# Reading a nanobody interface with dienelactone hydrolase

Our target is dienelactone hydrolase: MTTLRIPAGTASLEGDLVEPPGGRAVVVFAHGSGSSRHSPRNRRVAAFLNEQGFGTLLFDLLTPEEGEMDARTARLRFDIGLLAGRLGRVVAWLRAGPAPPSVGLFGASTGAAAALVAAARRPGDVAAVVSRGGRPDLAGPDLAEVRSPTLFVVGGQDRQVLALNEQALEAMGGPAAGHRLVVVPGAGHLFEEPGALEEVGRLTAQWFREHLSE

Our starting binder is a nanobody of 123 residues: EVQLVESGGGVVQPGGSLRLSCAASGFIFSDLYLYWYRQAAGIERELIASINYDDETNYVDSVKGRFTISRDNSENTMYLQMNSLRAEDTGLYYCAAQDELRYPPSDPDPLYWGQGTLVTVSS

Numbering runs sequentially along each chain, with no antibody scheme. Every structure and outcome here is predicted, and none has been tested experimentally.

The site on the target takes in the stretch from S33 to N42, a mostly helical patch from A71 to F78, and residues including S109, R135, V161, H189 and L190. We compare each variant with the best design so far, the incumbent.

## Y103D

In the binder's CDR3, Y103 rests against target F78. Replacing it with aspartate is expected to hurt, so we keep the starting design. The variant has no reliable predicted pose, perhaps because a short, charged side chain cannot stand in for a ring against phenylalanine.

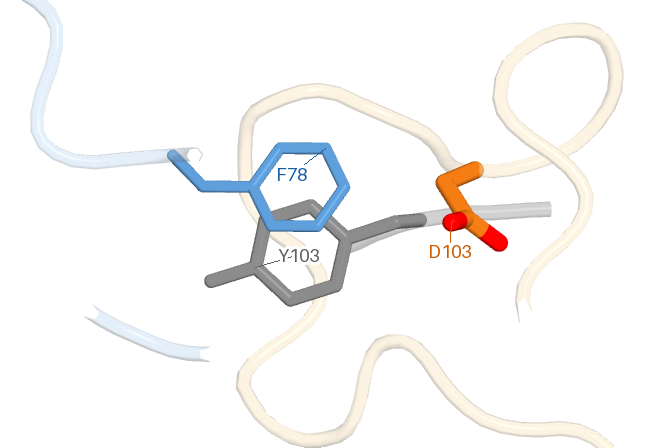
Y103D beside target F78, with the old side chain gray, the new one orange and the target blue. Dashes in these pictures mark polar contacts in a single prediction; the description keeps to bonds found in a majority of the models.

## D31V

D31, in CDR1, lies against target H189. Valine here is expected to help, and this variant becomes the incumbent. V31 keeps that contact and adds target L190, while binder E100 gains a hydrogen bond to target H189. The leucine probably prefers a hydrocarbon neighbor to a carboxylate.

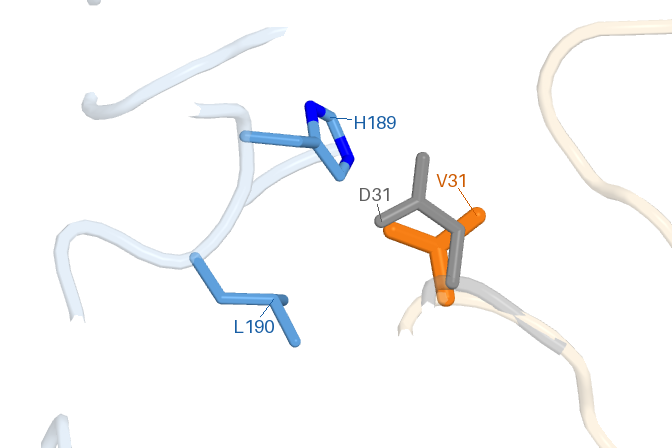
D31V with target H189 and L190.

## L101V

Binder L101 only grazes target R135, Q160, V161 and H189. Shortening it to valine is expected to help, and we carry the substitution forward. V101 settles against target V161 and H189, suggesting that a compact, branched side chain fits this spot better.

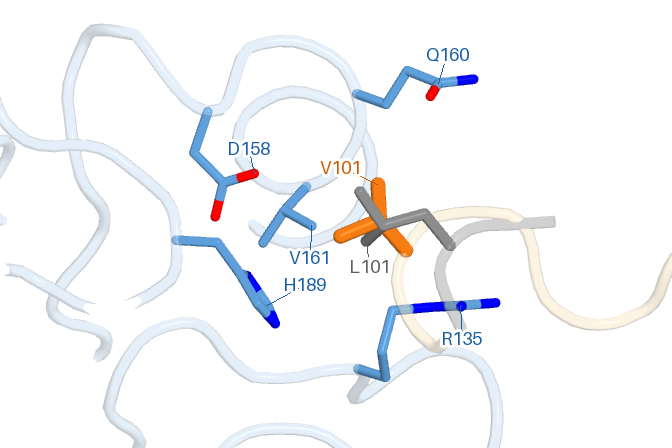
L101V among target R135, D158, Q160, V161 and H189.

## S30M + V101H

Binder S30, which brushes target L190, becomes methionine, and V101, against target V161 and H189, becomes histidine. The pair is expected to hurt badly, and the incumbent stays. No dependable pose emerges. Histidine may be too bulky or polar for the valine's place, though we cannot separate the two substitutions.

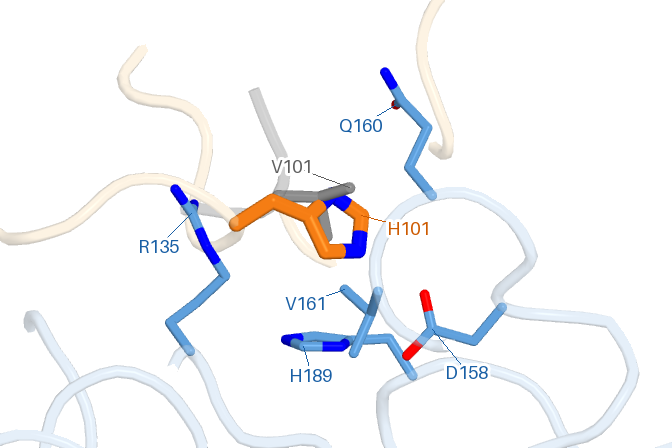
V101H, laid onto the earlier design's pose, with target R135, D158, Q160, V161 and H189.

## Y53N

In CDR2, Y53 hydrogen-bonds to the backbone of target S33 and leans on target R41 and L190. Asparagine is expected to hurt, so tyrosine stays. N53 still touches L190 and bonds to R41 through its own backbone, but the pose shifts, and binder Y37 and Q98 lose hydrogen bonds to target R72 and R77, respectively. Those distant losses may explain the cost.

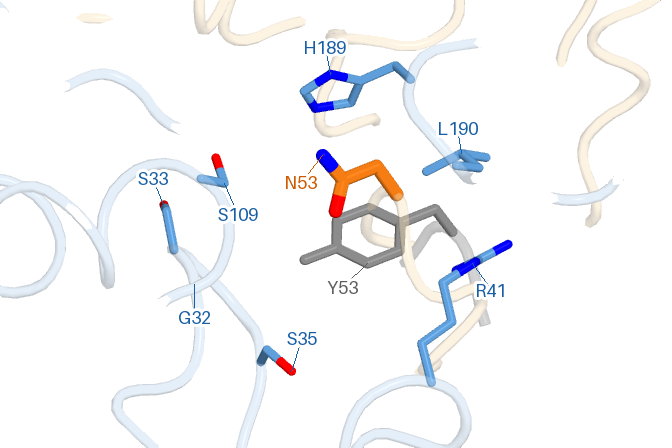
Y53N with target S33, R41, L190 and their neighbors.

## V31I + P104T

Binder V31, against target H189 and L190, grows to isoleucine, while P104, scarcely touching target R135, becomes threonine. Together they are expected to help, giving us a new incumbent. I31 keeps the same partners, and T104 makes no lasting target contact. Fuller hydrophobic packing or a more adaptable CDR3 could be responsible, but the contacts do not tell us which.

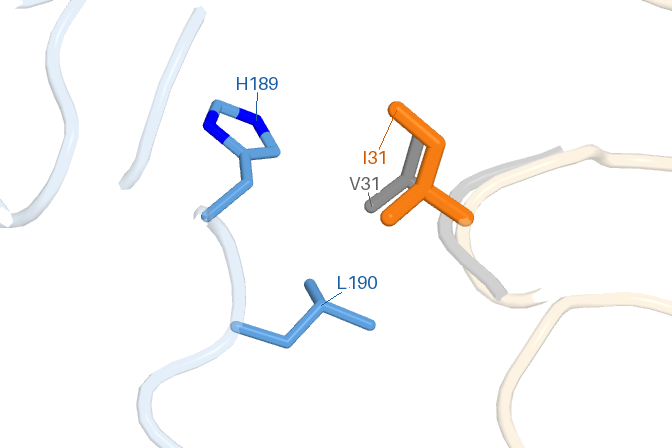
V31I with target H189 and L190.

## Y53N alongside I31 and T104

On this new incumbent, we again put asparagine in place of Y53, which meets target S33, R41 and L190. It is expected to hurt here too, and we set it aside. The pose moves: N53 hydrogen-bonds to target H189, binder I31 leaves target L190, and binder Y33 trades target G34 and R77 for F78. In this background, the tyrosine at 53 seems to help hold the binder in position.

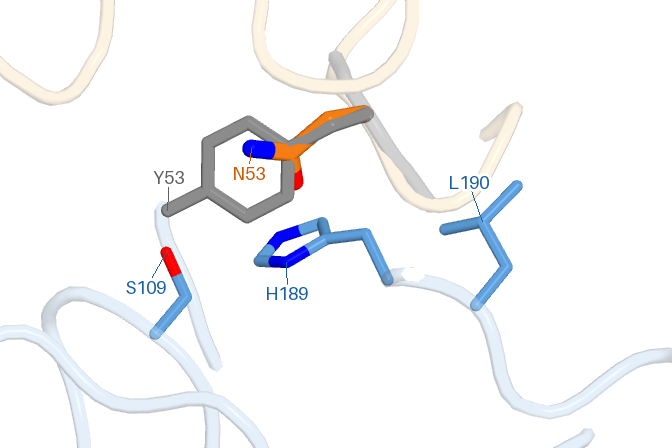
Y53N with target S109, H189 and L190, the old binder laid onto the new pose.

## S106A

S106, in CDR3, has no consistent partner on the target. Alanine is expected to make little difference, and we keep serine. A106 finds no partner either, which probably explains why the hydroxyl matters so little.

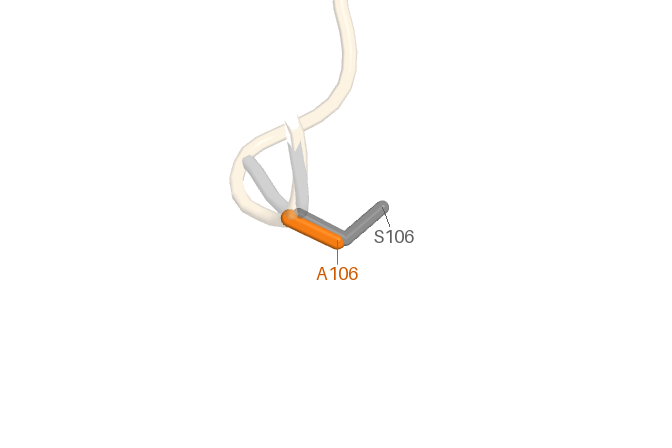
S106A, with no target residue near enough to draw.

## E56D + V101S + D109L

Binder E56, skimming target H38, becomes aspartate, and D109, skimming target R75, becomes leucine. Serine replaces V101, which nestles against target Q160, V161 and H189 and bonds to Q160 through its own backbone. This combination is expected to hurt severely and is dropped. It cannot be placed on the target with confidence. Lost packing at 101 is plausible, but any of the three could contribute.

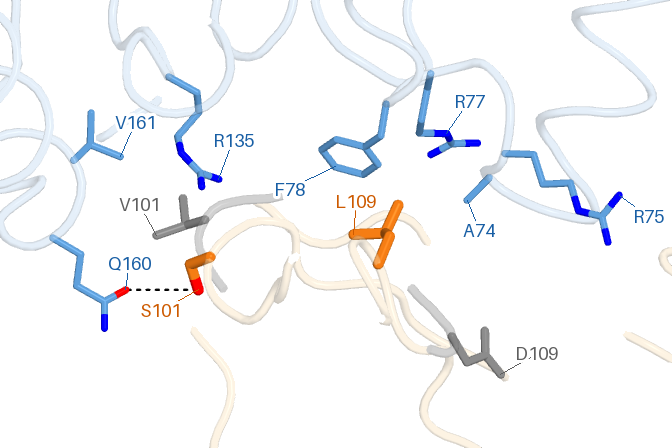
V101S and D109L with target residues including R75, F78, Q160 and V161.

## Y33T + D109K

Threonine replaces binder Y33, which lies against target G34 and R77, and lysine reverses the charge of binder D109, at the fringe of target R75. The pair is expected to hurt, leaving the incumbent in place. Neither new residue holds a target contact, and binder P108 loses its backbone hydrogen bond to R75. The cost could come from removing the ring with no replacement contact, or from bringing positive charge near arginine.

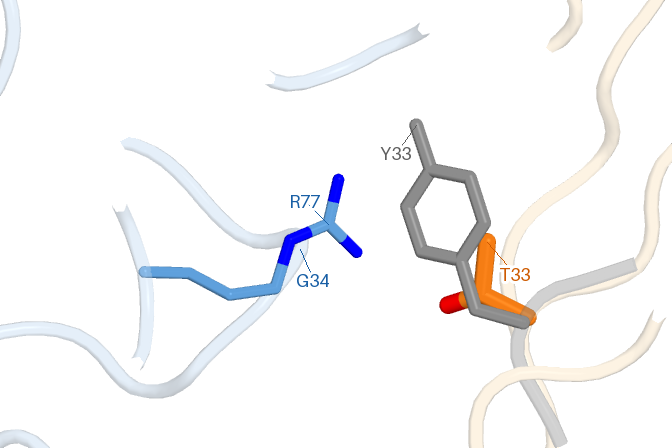
Y33T with target G34 and R77.

## V101S

Now we take V101S alone, changing the binder residue that sits against target Q160, V161 and H189. It is expected to hurt, so valine remains. Serine only brushes target R135, Q160 and V161, and binder E100 loses its packing against H189. Since leucine also fares worse than valine, this spot seems to want something both nonpolar and compact.

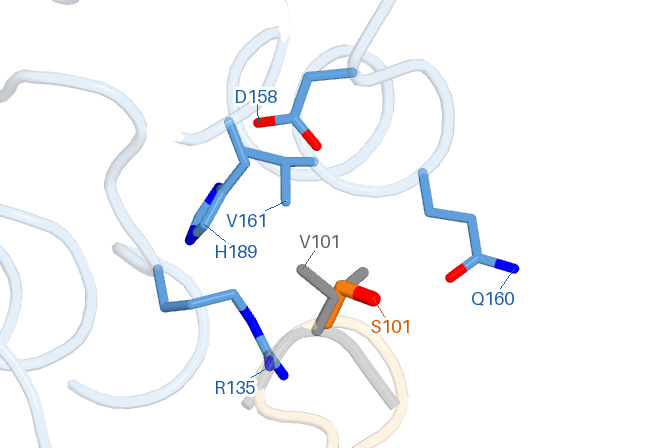
V101S among target R135, D158, Q160, V161 and H189.

## Y33N + Y53N + T57I

Two binder tyrosines become asparagines: Y33, against target G34 and R77, and Y53, against target S33, R41 and L190. Binder T57, which has no stable contact, becomes isoleucine. The trio is expected to help, and all three enter the incumbent.

N33 now hydrogen-bonds to the backbone of target S33, as Y53 did. N53 touches target L190 and bonds through its backbone to R41. Binder D54 gains hydrogen bonds to target S39 and the R41 backbone, and no longer sits close to the like-charged target E192.

Notice that Y53N, unfavorable twice on its own, belongs to a favorable combination. Perhaps N33 takes over the tyrosine's bond while the smaller residues let CDR2 settle, but we cannot credit any one substitution.

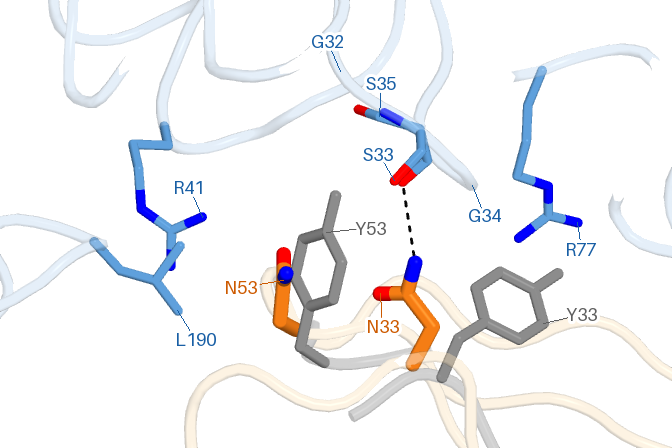
Y53N and Y33N with target residues including S33, G34, R41, R77 and L190.

## E100Q + Y103L

Binder E100 hydrogen-bonds to target S33, S109 and H189, Y103 lies against target F78 and L138, and both bond through their backbones to target R135. Changing them to glutamine and leucine is expected to hurt greatly, and neither is kept. There is no trustworthy pose to inspect. The polar cluster may need a carboxylate, and F78 may favor an aromatic partner, as Y103D also suggests.

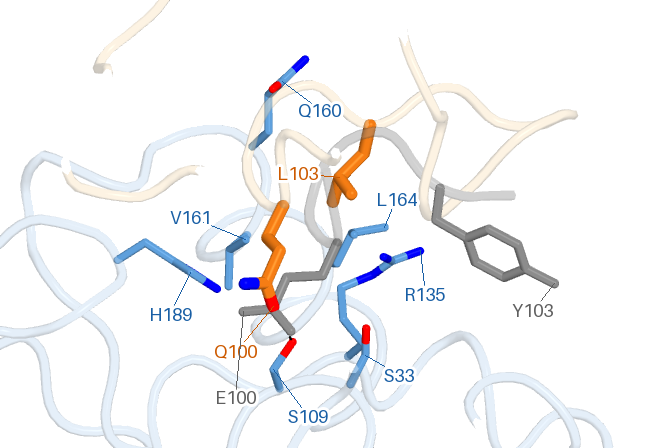
E100Q and Y103L with target residues including S33, S109, R135 and H189.

## P110L

Binder P110 sits against target A74, R75 and F78. Leucine is expected to hurt, so we retain proline. L110 reaches the same residues, but hydrogen bonds from binder Y37 to target R72 and from binder P108 to target R75 disappear. Proline's rigid ring probably shapes the loop in a way leucine cannot.

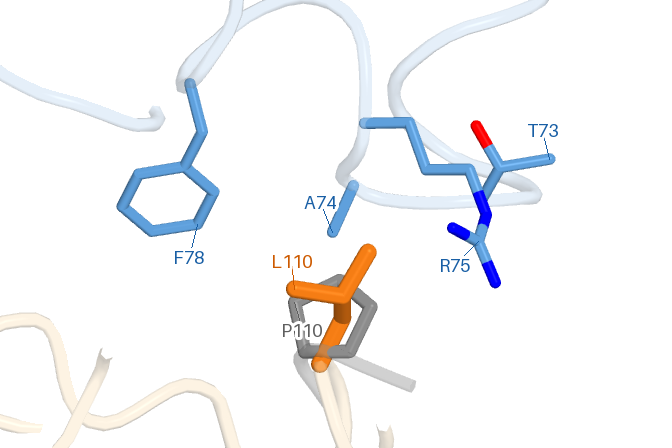
P110L with target T73, A74, R75 and F78.

## Q98D + P110F

Binder Q98, which hydrogen-bonds to target S33 and R77 and touches F78, becomes aspartate. P110, against target A74, R75 and F78, becomes phenylalanine. These substitutions are expected to hurt, and the incumbent holds. D98 forms a salt bridge with R77 but gives up glutamine's other partners. F110 keeps proline's neighbors, yet binder P108 again loses its bond to R75. The new charge pair apparently cannot offset those losses.

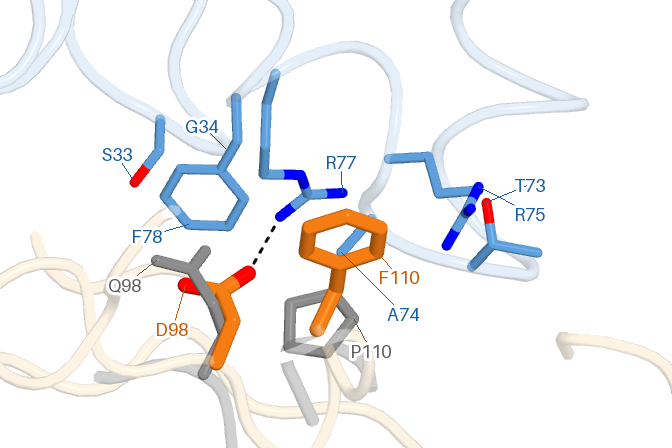
P110F and Q98D with target residues including S33, A74, R75, R77 and F78.

## S30F + D54P

Phenylalanine replaces binder S30, at the edge of target L190 and E192. Proline replaces binder D54, which hydrogen-bonds to target S39 and the R41 backbone, touches P40 and forms a salt bridge with R41. This variant is expected to hurt a great deal, and we discard it. F30 reaches L190, but P54 merely rests against R41. Losing aspartate's polar network is the likelier cause, although F30 may contribute.

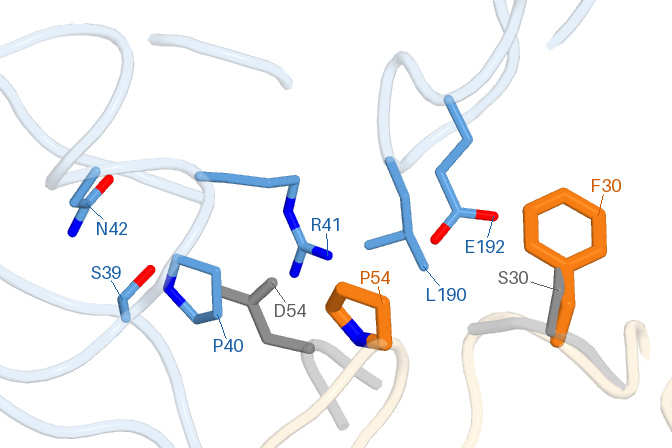
D54P and S30F with target S39, P40, R41, N42, L190 and E192.

## S30K

Here binder S30, in only glancing contact with target L190 and E192, becomes lysine. The substitution is expected neither to help nor to hurt appreciably, so serine stays. K30 forms a salt bridge with target E193, while binder Y37 loses its bond to the backbone of target R72. These may cancel, or a peripheral salt bridge may simply be worth little.

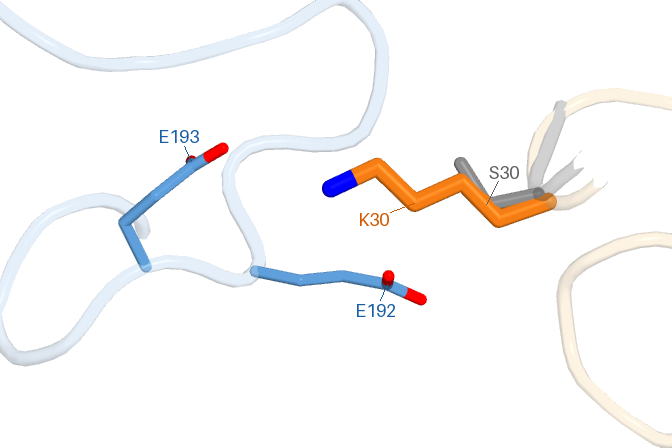
S30K with target E192 and E193.

## D54Y

Tyrosine replaces binder D54, the acid engaging target S39, P40 and R41. It is expected to hurt badly, and we keep aspartate. The pose shifts, with Y54 lying against target S35 and L190. Binder N53 loses its bond to target R41, and binder E56 loses target S36 and P40. This single substitution supports the idea that a small acid anchors CDR2.

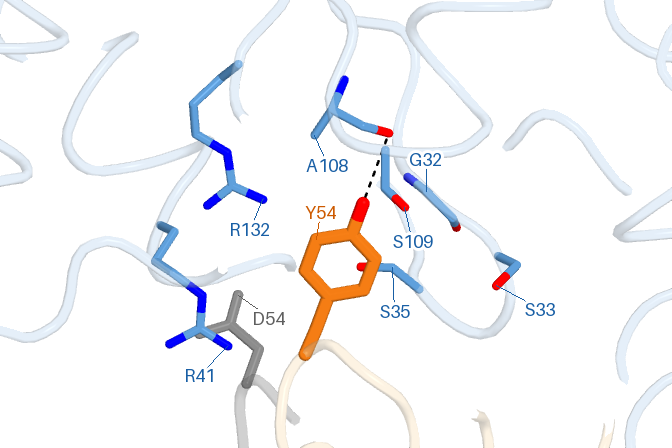
D54Y with target residues including S33, S35, R41 and S109.

## What this target wants from a binder

The best design overall carries D31I + Y33N + Y53N + T57I + L101V + P104T. Its interface is confidently modelled, and together these substitutions are expected to help greatly relative to the start.

Here is its sequence: EVQLVESGGGVVQPGGSLRLSCAASGFIFSILNLYWYRQAAGIERELIASINNDDEINYVDSVKGRFTISRDNSENTMYLQMNSLRAEDTGLYYCAAQDEVRYTPSDPDPLYWGQGTLVTVSS

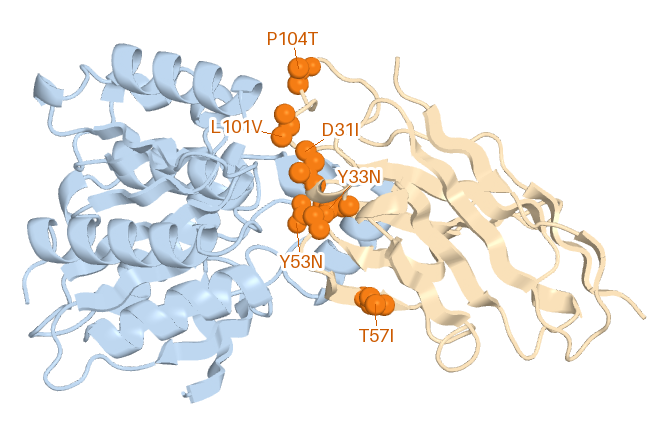
The whole final complex, with the target pale blue, the binder pale orange and side chains that differ from the start as orange spheres.

The predictions favor aspartate at binder position 54, facing target S39 and R41. They favor branched hydrophobic residues around target H189: isoleucine at 31, toward target L190, and compact valine at 101, toward target V161. Asparagines at binder positions 33 and 53 are supported as a package with I57, whereas N53 alone is unfavorable.

In CDR3, the predictions favor keeping Q98 for hydrogen bonds to target S33 and R77, and E100 for target S33, S109 and H189, though neither is varied alone. They also favor aromatic Y103 and rigid P110 against target F78. Binder Y35 and Y37, never varied here, add hydrogen bonds to the target's A71 to R77 stretch.

The changes to avoid, on these predictions, are proline or tyrosine at 54, a polar or larger residue at 101, an acid at 103, and a bulky replacement for proline at 110. They also give no reason to add a salt bridge at the expense of existing hydrogen bonds and packing.